The target is a DUF2971 domain-containing protein from Siphonobacter sp. SORGH_AS_0500, and the sequence used here may be a single domain of it. Its binding site is built largely from loops, with strands and helices alongside, and mixes aromatic and charged side chains with exposed backbone.

Here is the target: MNTYKTLRNEVDPKIVGVKHGAGQGFLDEEFYSNHPLYKDLFIYNDRWPLDIWKKWASWKEYGQQLRNIQLYNSARKTDILYIAGLRRGLIVSERVINILNDFNLPDHNYFDITLNKNGEIISGYKWLCFNLETGEHTVNFQKCSYNFKYLISKGFTNYKKSDIKNYEDYISIYNETGSAVLVNDLILNKNFNNQLDLWVTQFLTSKIYISNRLIDALEAHNISGLNYEDDIYDIYIESE

And here is the starting design, a helical minibinder of 70 residues: MVEISEDFLIKLQVNLGLEGKTLEEIKKEVYEILKDDEKQYEFMKKLMKFGDLHEEGKDIGDRAYRLRNQ

Structure prediction before any mutation:
Amino acid sequence: MNTYKTLRNEVDPKIVGVKHGAGQGFLDEEFYSNHPLYKDLFIYNDRWPLDIWKKWASWKEYGQQLRNIQLYNSARKTDILYIAGLRRGLIVSERVINILNDFNLPDHNYFDITLNKNGEIISGYKWLCFNLETGEHTVNFQKCSYNFKYLISKGFTNYKKSDIKNYEDYISIYNETGSAVLVNDLILNKNFNNQLDLWVTQFLTSKIYISNRLIDALEAHNISGLNYEDDIYDIYIESE
Amino acid sequence: MVEISEDFLIKLQVNLGLEGKTLEEIKKEVYEILKDDEKQYEFMKKLMKFGDLHEEGKDIGDRAYRLRNQ
Repeated sequence: MNTYKTLRNEVDPKIVGVKHGAGQGFLDEEFYSNHPLYKDLFIYNDRWPLDIWKKWASWKEYGQQLRNIQLYNSARKTDILYIAGLRRGLIVSERVINILNDFNLPDHNYFDITLNKNGEIISGYKWLCFNLETGEHTVNFQKCSYNFKYLISKGFTNYKKSDIKNYEDYISIYNETGSAVLVNDLILNKNFNNQLDLWVTQFLTSKIYISNRLIDALEAHNISGLNYEDDIYDIYIESE
Repeated sequence: MVEISEDFLIKLQVNLGLEGKTLEEIKKEVYEILKDDEKQYEFMKKLMKFGDLHEEGKDIGDRAYRLRNQ
């Protein structure tokens, strides 16, 4: 009984114009190698969630933007662009921005970007960045289900569901192992704002969630570049 | 040659049910997938169900594509 679907970038070559499935474009890694947010943009690691709040504030405070994004010559200009190296947020067209203005998002910013294709500057897109759901006050950790296989494969065999009663327990495992425990079924408590239309978990399930009413609006406007799927695991919001 | 982290290989092993294979065997299979656009596309579709795995796979796949098309 999921009130949210998950969204993912479209990869169908007929829609996005590239056949390898990995992106319509990419971030210039040489440019970003000396950028203060390089680790957040290019280096995936399990400690990412602990630093996100500070770096999110830095992005908002400094007005950071993505530069030297290169689109492949064959890429189609869909409303959502699938860009390799981009680990946070979405590259969205002005049409999407206009739709999202009527919907409930977490705290967010739209940042300027520079897109290049065939030597031409492409306009009409922004980088949408928004606060991530950490679960600290919004998740009932005792009722979630977990997958410990990743930790076991790394040699951490001592953890079980009963060890995770709250956020502090969850984070302590992350601190001890360097790895987040994967949440399968996500149980949100009454503090979660169930009126949100778009939101992202951090290290819990690592998914972008979208309401049916926002999906309906995006489909009614023929917005391209996204897929919407039911999650294979349950998302449940407690009433009490 | 694209670098593939041990963490990515472990996540593949766990999420794709490949515990019967060593990480070295999985790595070799990934490198074979990354040589071909159609195999890479099918691999990316498979990863899309696994959020963080998909994001890292996207970056690896893009770097591999760029290297083979230099």

Every structure and every effect on binding we discuss is inferred by computation, not observed in an experiment. Each round makes substitutions in the parent sequence, meaning the best design so far, and is compared with it.

## Round 1: position 14

We begin in the binder's helix 1, with V to I at position 14. The valine rests against the target's K149. Predicted binding is essentially unchanged, and the parent sequence stays. Isoleucine reaches the target's Y150 as well, but that extra contact seems to add little.

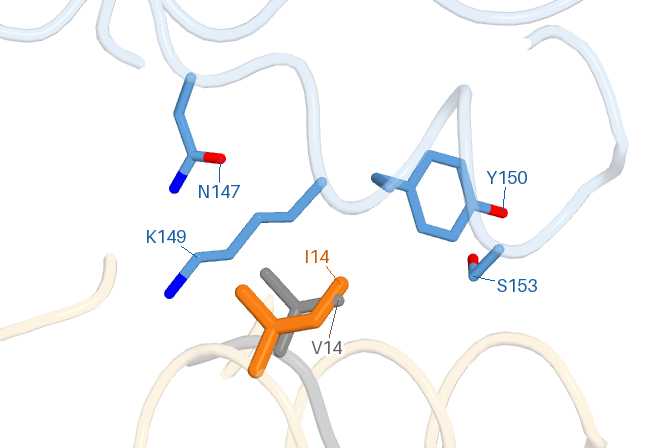
V to I at position 14, with the old side chain in gray, the new one in orange, and target residues including K149 and Y150 in blue. Each close-up shows one of several predicted models, with close polar atoms joined by dashes; a bond that most other predictions lack is treated as absent in the text.

## Round 2: position 40

Next comes Q to M at position 40, in helix 3, where glutamine hydrogen-bonds to the backbone of the target's H20. Predicted affinity holds about level, so we keep the glutamine. Methionine lies against H20 instead, perhaps trading the hydrogen bond for a nonpolar contact of similar value.

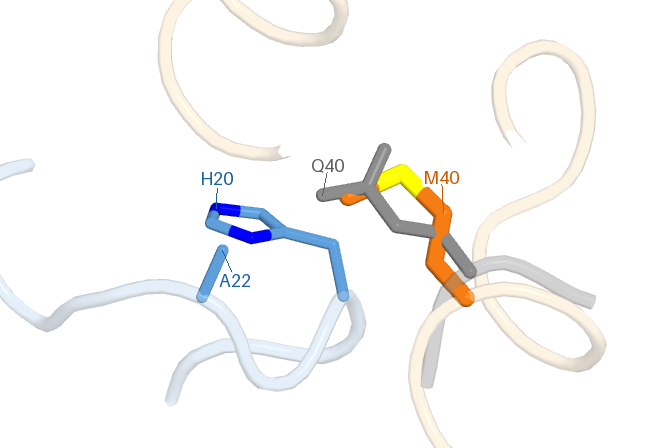
Q to M at position 40, beside the target's H20 and A22.

## Round 3: positions 54, 55 and 62

Helix 4 now takes H to R at position 54, E to Q at position 55, and D to P at position 62. On the target, the histidine hydrogen-bonds to Y82, the glutamate grazes L86 and R87, and the aspartate hydrogen-bonds to Y72 while touching A84.

The result is a large predicted loss, and the set is dropped. Arginine turns to the backbone of the target's S206, glutamine only skims R87, and proline meets A22 and A84. The hydrogen bonds to both tyrosines are gone, and a proline within a helix may distort it, though we cannot apportion the blame.

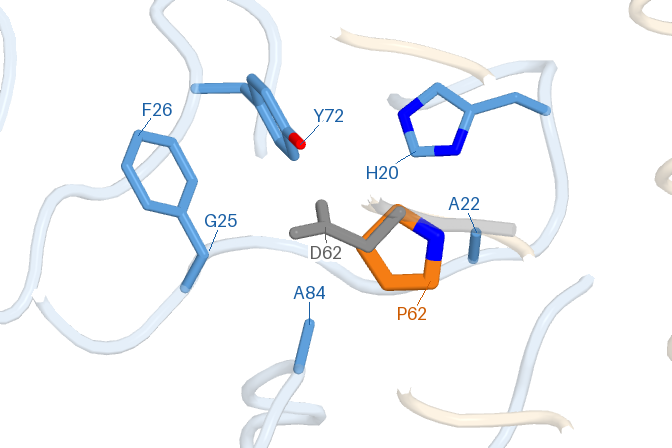
D to P at position 62, with the target's A22, Y72 and A84 among its neighbors.

## Round 4: position 63

Take R to N at position 63, where the binder's arginine forms a salt bridge with the target's E29. Predicted binding is reduced, and arginine stays. Asparagine makes no lasting contact with the target, probably because it is too short and has no charge to pair with E29.

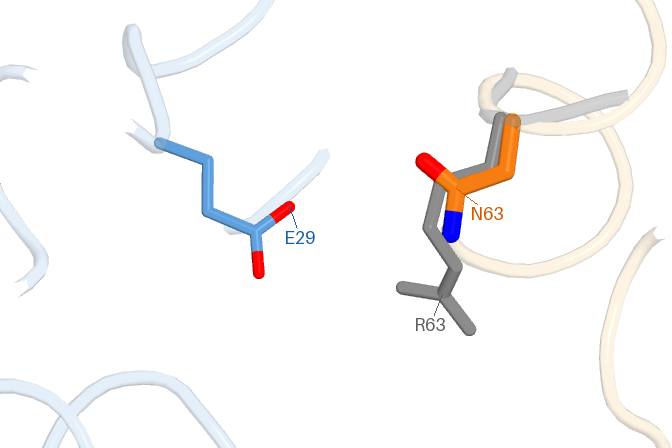
R to N at position 63, with the target's E29.

## Round 5: positions 55, 56 and 62

This round combines E to D at position 55, E to Q at position 56, and D to R at position 62. Both glutamates brush the target's R87, and the aspartate bonds to its Y72.

This design is expected to be a weaker binder and is set aside. Position 55 still grazes R87, while position 56 loses touch. The new arginine reaches the target's F26 and A84 and pairs with E29, but the Y72 bond disappears, and the binder's K58 loses its hold on A22 and I83. The new salt bridge apparently cannot make up for the other changes.

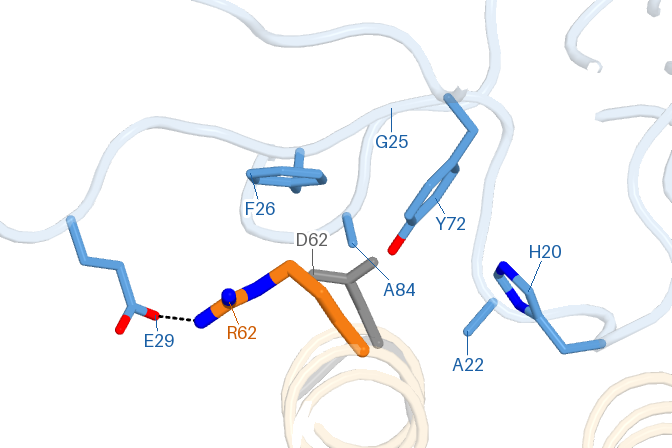
D to R at position 62, near the target's F26, E29, Y72 and A84.

## Round 6: position 68

Near the binder's C-terminus, we have R to H at position 68. The arginine makes only glancing contact with the target's H20. Predicted affinity decreases sharply, and the substitution is discarded. The complex can no longer be modelled with confidence, which so faint an original contact does not explain.

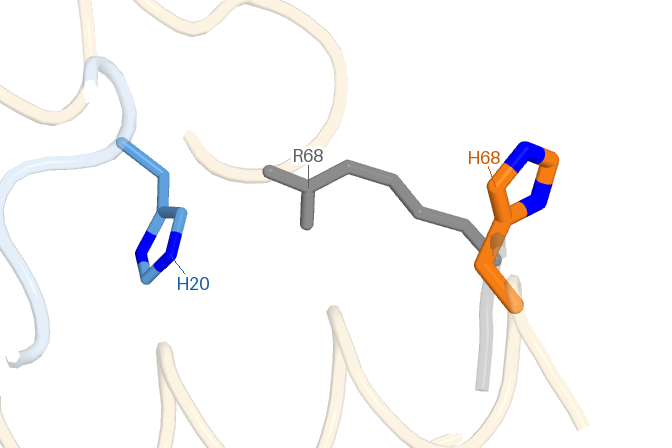
R to H at position 68, next to the target's H20.

## Round 7: positions 11, 41 and 68

Now consider K to F at position 11, Y to Q at position 41, and R to K at position 68. The lysine leans on the target's Y150. The tyrosine covers V11, D12 and P13, with its backbone bonded to that of H20, which the arginine skims.

Predicted binding is greatly reduced, so the parent sequence stands. No reliable binding arrangement emerges. Losing the tyrosine ring could matter, but so could replacing R68 again, or the change at position 11.

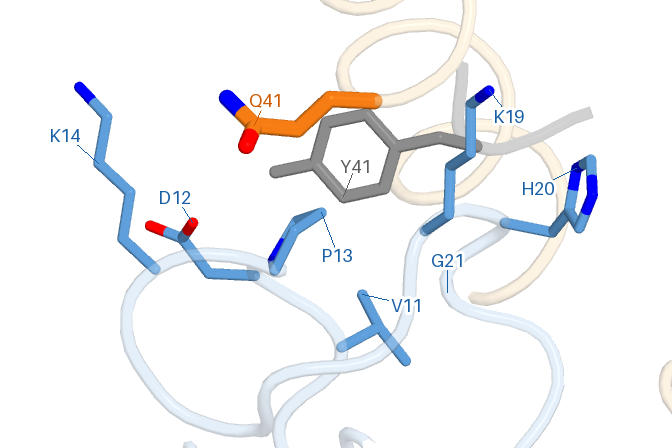
Y to Q at position 41, near the target's V11, D12, P13 and H20.

## Round 8: position 62

Here is D to V at position 62 on its own, replacing the aspartate that bonds to the target's Y72. We get a predicted loss, and valine is not kept. It touches the target's A22, F26 and A84 but cannot hydrogen-bond to Y72, and the binder's K58 and R66 lose contacts too. This spot seems to value a polar partner over added nonpolar surface.

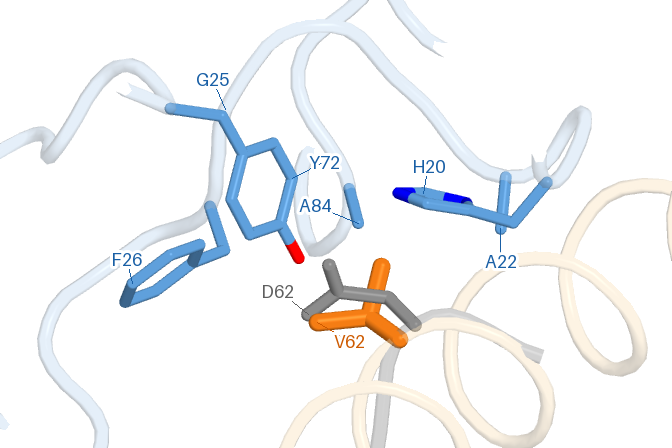
D to V at position 62, among the target's A22, F26, Y72 and A84.

## Round 9: position 19

In a binder loop, we try E to D at position 19, where glutamate just reaches the target's K149. Predicted binding is about the same, and glutamate remains. The shorter aspartate has no persistent contact, suggesting that this one contributes little.

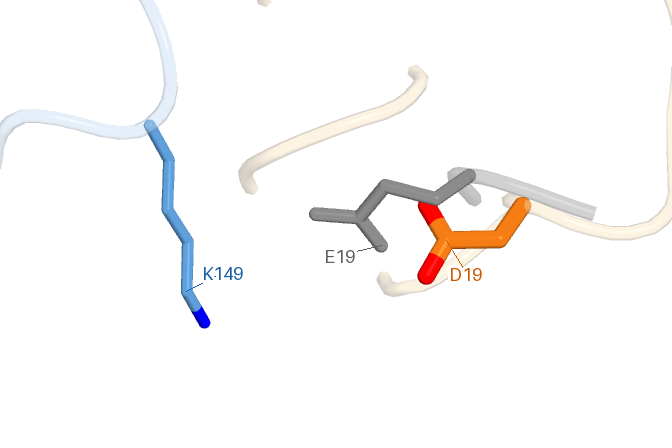
E to D at position 19, with the target's K149.

## Round 10: position 44

Back in helix 3 comes M to L at position 44, where methionine lies over the target's G21. There is no clear predicted gain or loss, and methionine is retained. Leucine touches both G21 and A22, while the binder's H54 and K58 give up some contacts, so the effects may cancel.

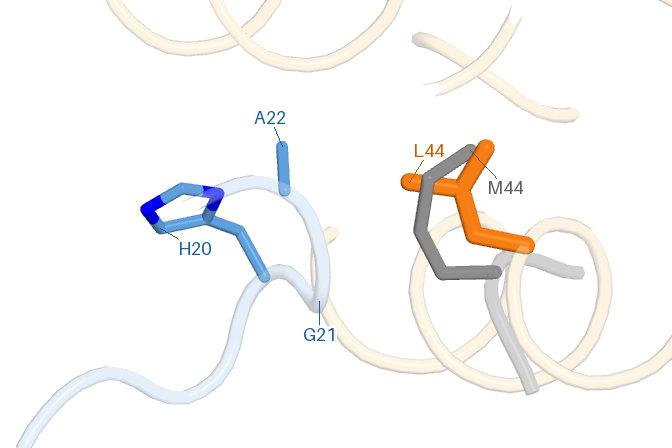
M to L at position 44, beside the target's G21 and A22.

## Round 11: positions 11, 40 and 48

This set is K to L at position 11, Q to H at position 40, and M to Y at position 48. On the target, the lysine touches Y150, the glutamine bonds to the H20 backbone, and the methionine rests on R8 and V11, with its own backbone bonded to R8.

Predicted affinity decreases, and none is adopted. Leucine still meets Y150, and histidine touches H20 without the hydrogen bond. Tyrosine stays against R8 and V11, losing the backbone bond to R8 but adding bonds to N227 and the N9 backbone. These contacts do not identify the cause.

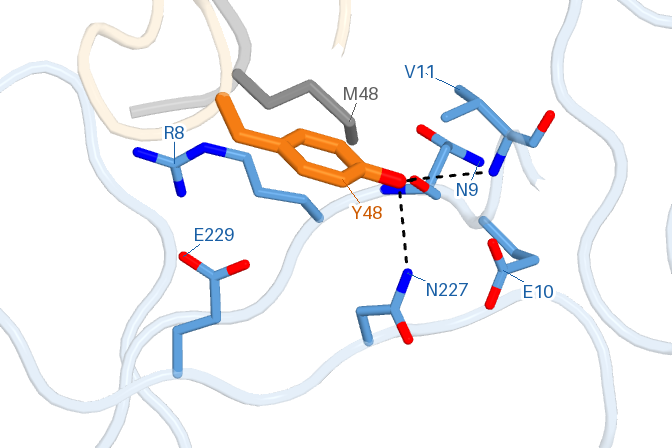
M to Y at position 48, near the target's R8, N9, V11 and N227.

## Round 12: position 51

Near the start of helix 4, we make G to P at position 51. The glycine hardly reaches the target's S206. Predicted binding is improved, and this becomes the parent sequence. Proline nestles against the target's L182, S206 and K207. It may also stiffen the backbone, since proline fits a helix's first turn much better than its interior.

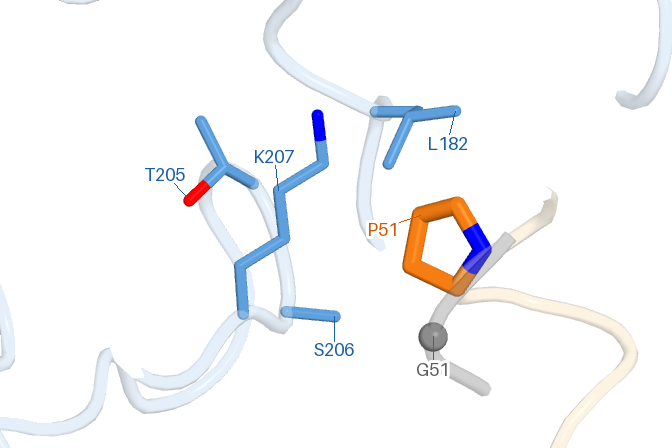
G to P at position 51, with the target's L182, S206 and K207.

## Round 13: positions 16, 48 and 62

We add L to F at position 16, M to Y at position 48, and D to S at position 62. The leucine has no regular target contact, the methionine sits on the target's R8 and V11, and the aspartate bonds to Y72 and touches A84.

Together they give a predicted gain, and all are carried forward. Phenylalanine stays out of the interface. Tyrosine keeps the methionine's contacts, including the backbone bond to R8, and adds hydrogen bonds to the target's Y82 and N9 backbone. Serine preserves the Y72 bond, unlike the other replacements there. Because the same tyrosine featured in round 11's predicted loss, we cannot credit it alone.

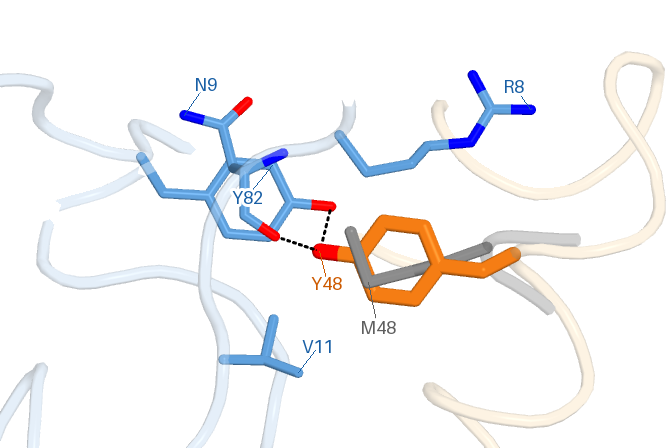
M to Y at position 48, with the target's R8, N9, V11 and Y82.

## Round 14: position 54

We turn to H to F at position 54. In the current parent sequence, this histidine merely brushes the target's R8. Predicted affinity is little changed, so histidine stays. Phenylalanine settles against the target's V11 and Y82, suggesting that either ring fits here.

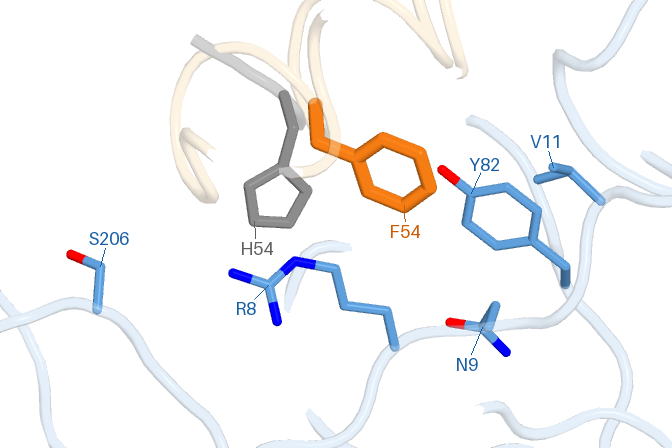
H to F at position 54, near the target's R8, V11 and Y82.

## Round 15: position 56

The next substitution is E to M at position 56, where glutamate lightly touches the target's Y44 and R87. The new design is expected to be a stronger binder and becomes the parent sequence.

Methionine itself only grazes R87, so its contacts do not explain the result. The effect may be indirect: the binder's Y48 gains a hydrogen bond to the target's N227, E55 gains one to Y82, and P51 shifts from S206 and K207 to R8.

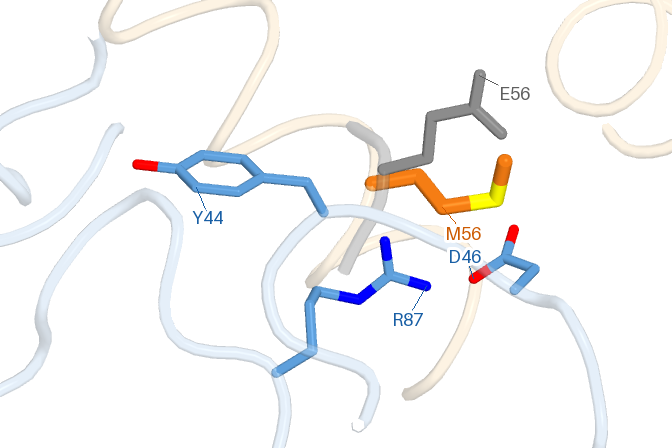
E to M at position 56, with the target's Y44, D46 and R87.

## Round 16: position 51

Now we make P to D at position 51, where proline rests against the target's R8. Predicted binding is sharply reduced, and proline stays. Aspartate forms a salt bridge with R8 and touches K207, yet that evidently falls short. Since proline outperforms both glycine and aspartate in these predictions, its rigid, nonpolar ring is probably what counts.

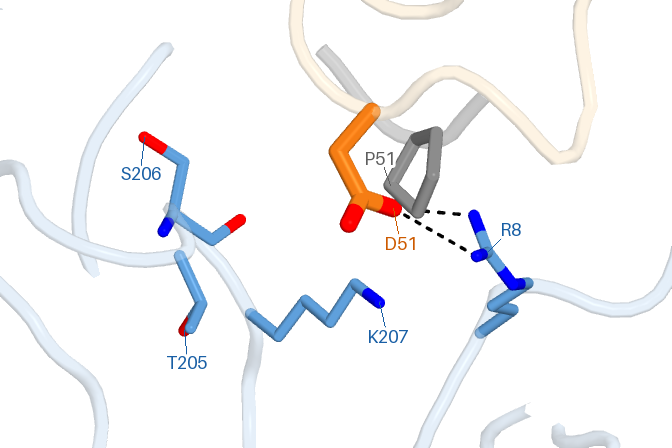
P to D at position 51, near the target's R8, S206 and K207.

## What this target wants

The best design comes from round 15. It carries L to F at position 16, M to Y at position 48, G to P at position 51, E to M at position 56, and D to S at position 62. Its interface is modelled with confidence, and its predicted binding is greatly improved over the start.

Here is its sequence: MVEISEDFLIKLQVNFGLEGKTLEEIKKEVYEILKDDEKQYEFMKKLYKFPDLHEMGKDIGSRAYRLRNQ

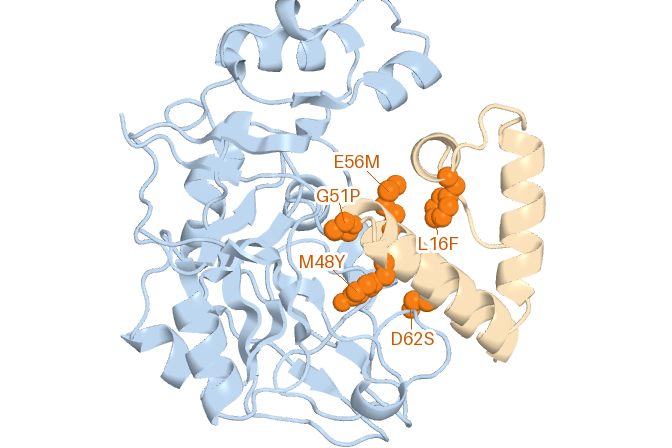
The final complex, with the target in pale blue, the binder in pale orange, and side chains that differ from the start as orange spheres.

The predictions favor a binder whose helix 4 supplies polar partners for the target's loops. The binder's K58 bonds to the backbone of the target's I83 and L86, and D59 pairs with R87, though neither was varied. Position 62 appears to suit a small hydrogen-bonding side chain facing the target's Y72, and position 63 a long, positive one facing E29. Proline is favored at position 51, and methionine over glutamate at position 56.

In helix 3, the binder's Y41 covers the target's P13, and Y48 lies along R8 and V11, although neither tyrosine was tested alone. Helix 1 rests on the target's K149 and Y150. Modest swaps at binder positions 14, 19, 40 and 44, or phenylalanine at 54, make little predicted difference.

The predictions argue against giving up the bond to the target's Y72 or the binder's R63 salt bridge, and against replacing the binder's P51 or R68. They also caution against judging a substitution by its new contacts, since even a new salt bridge can accompany a large predicted loss.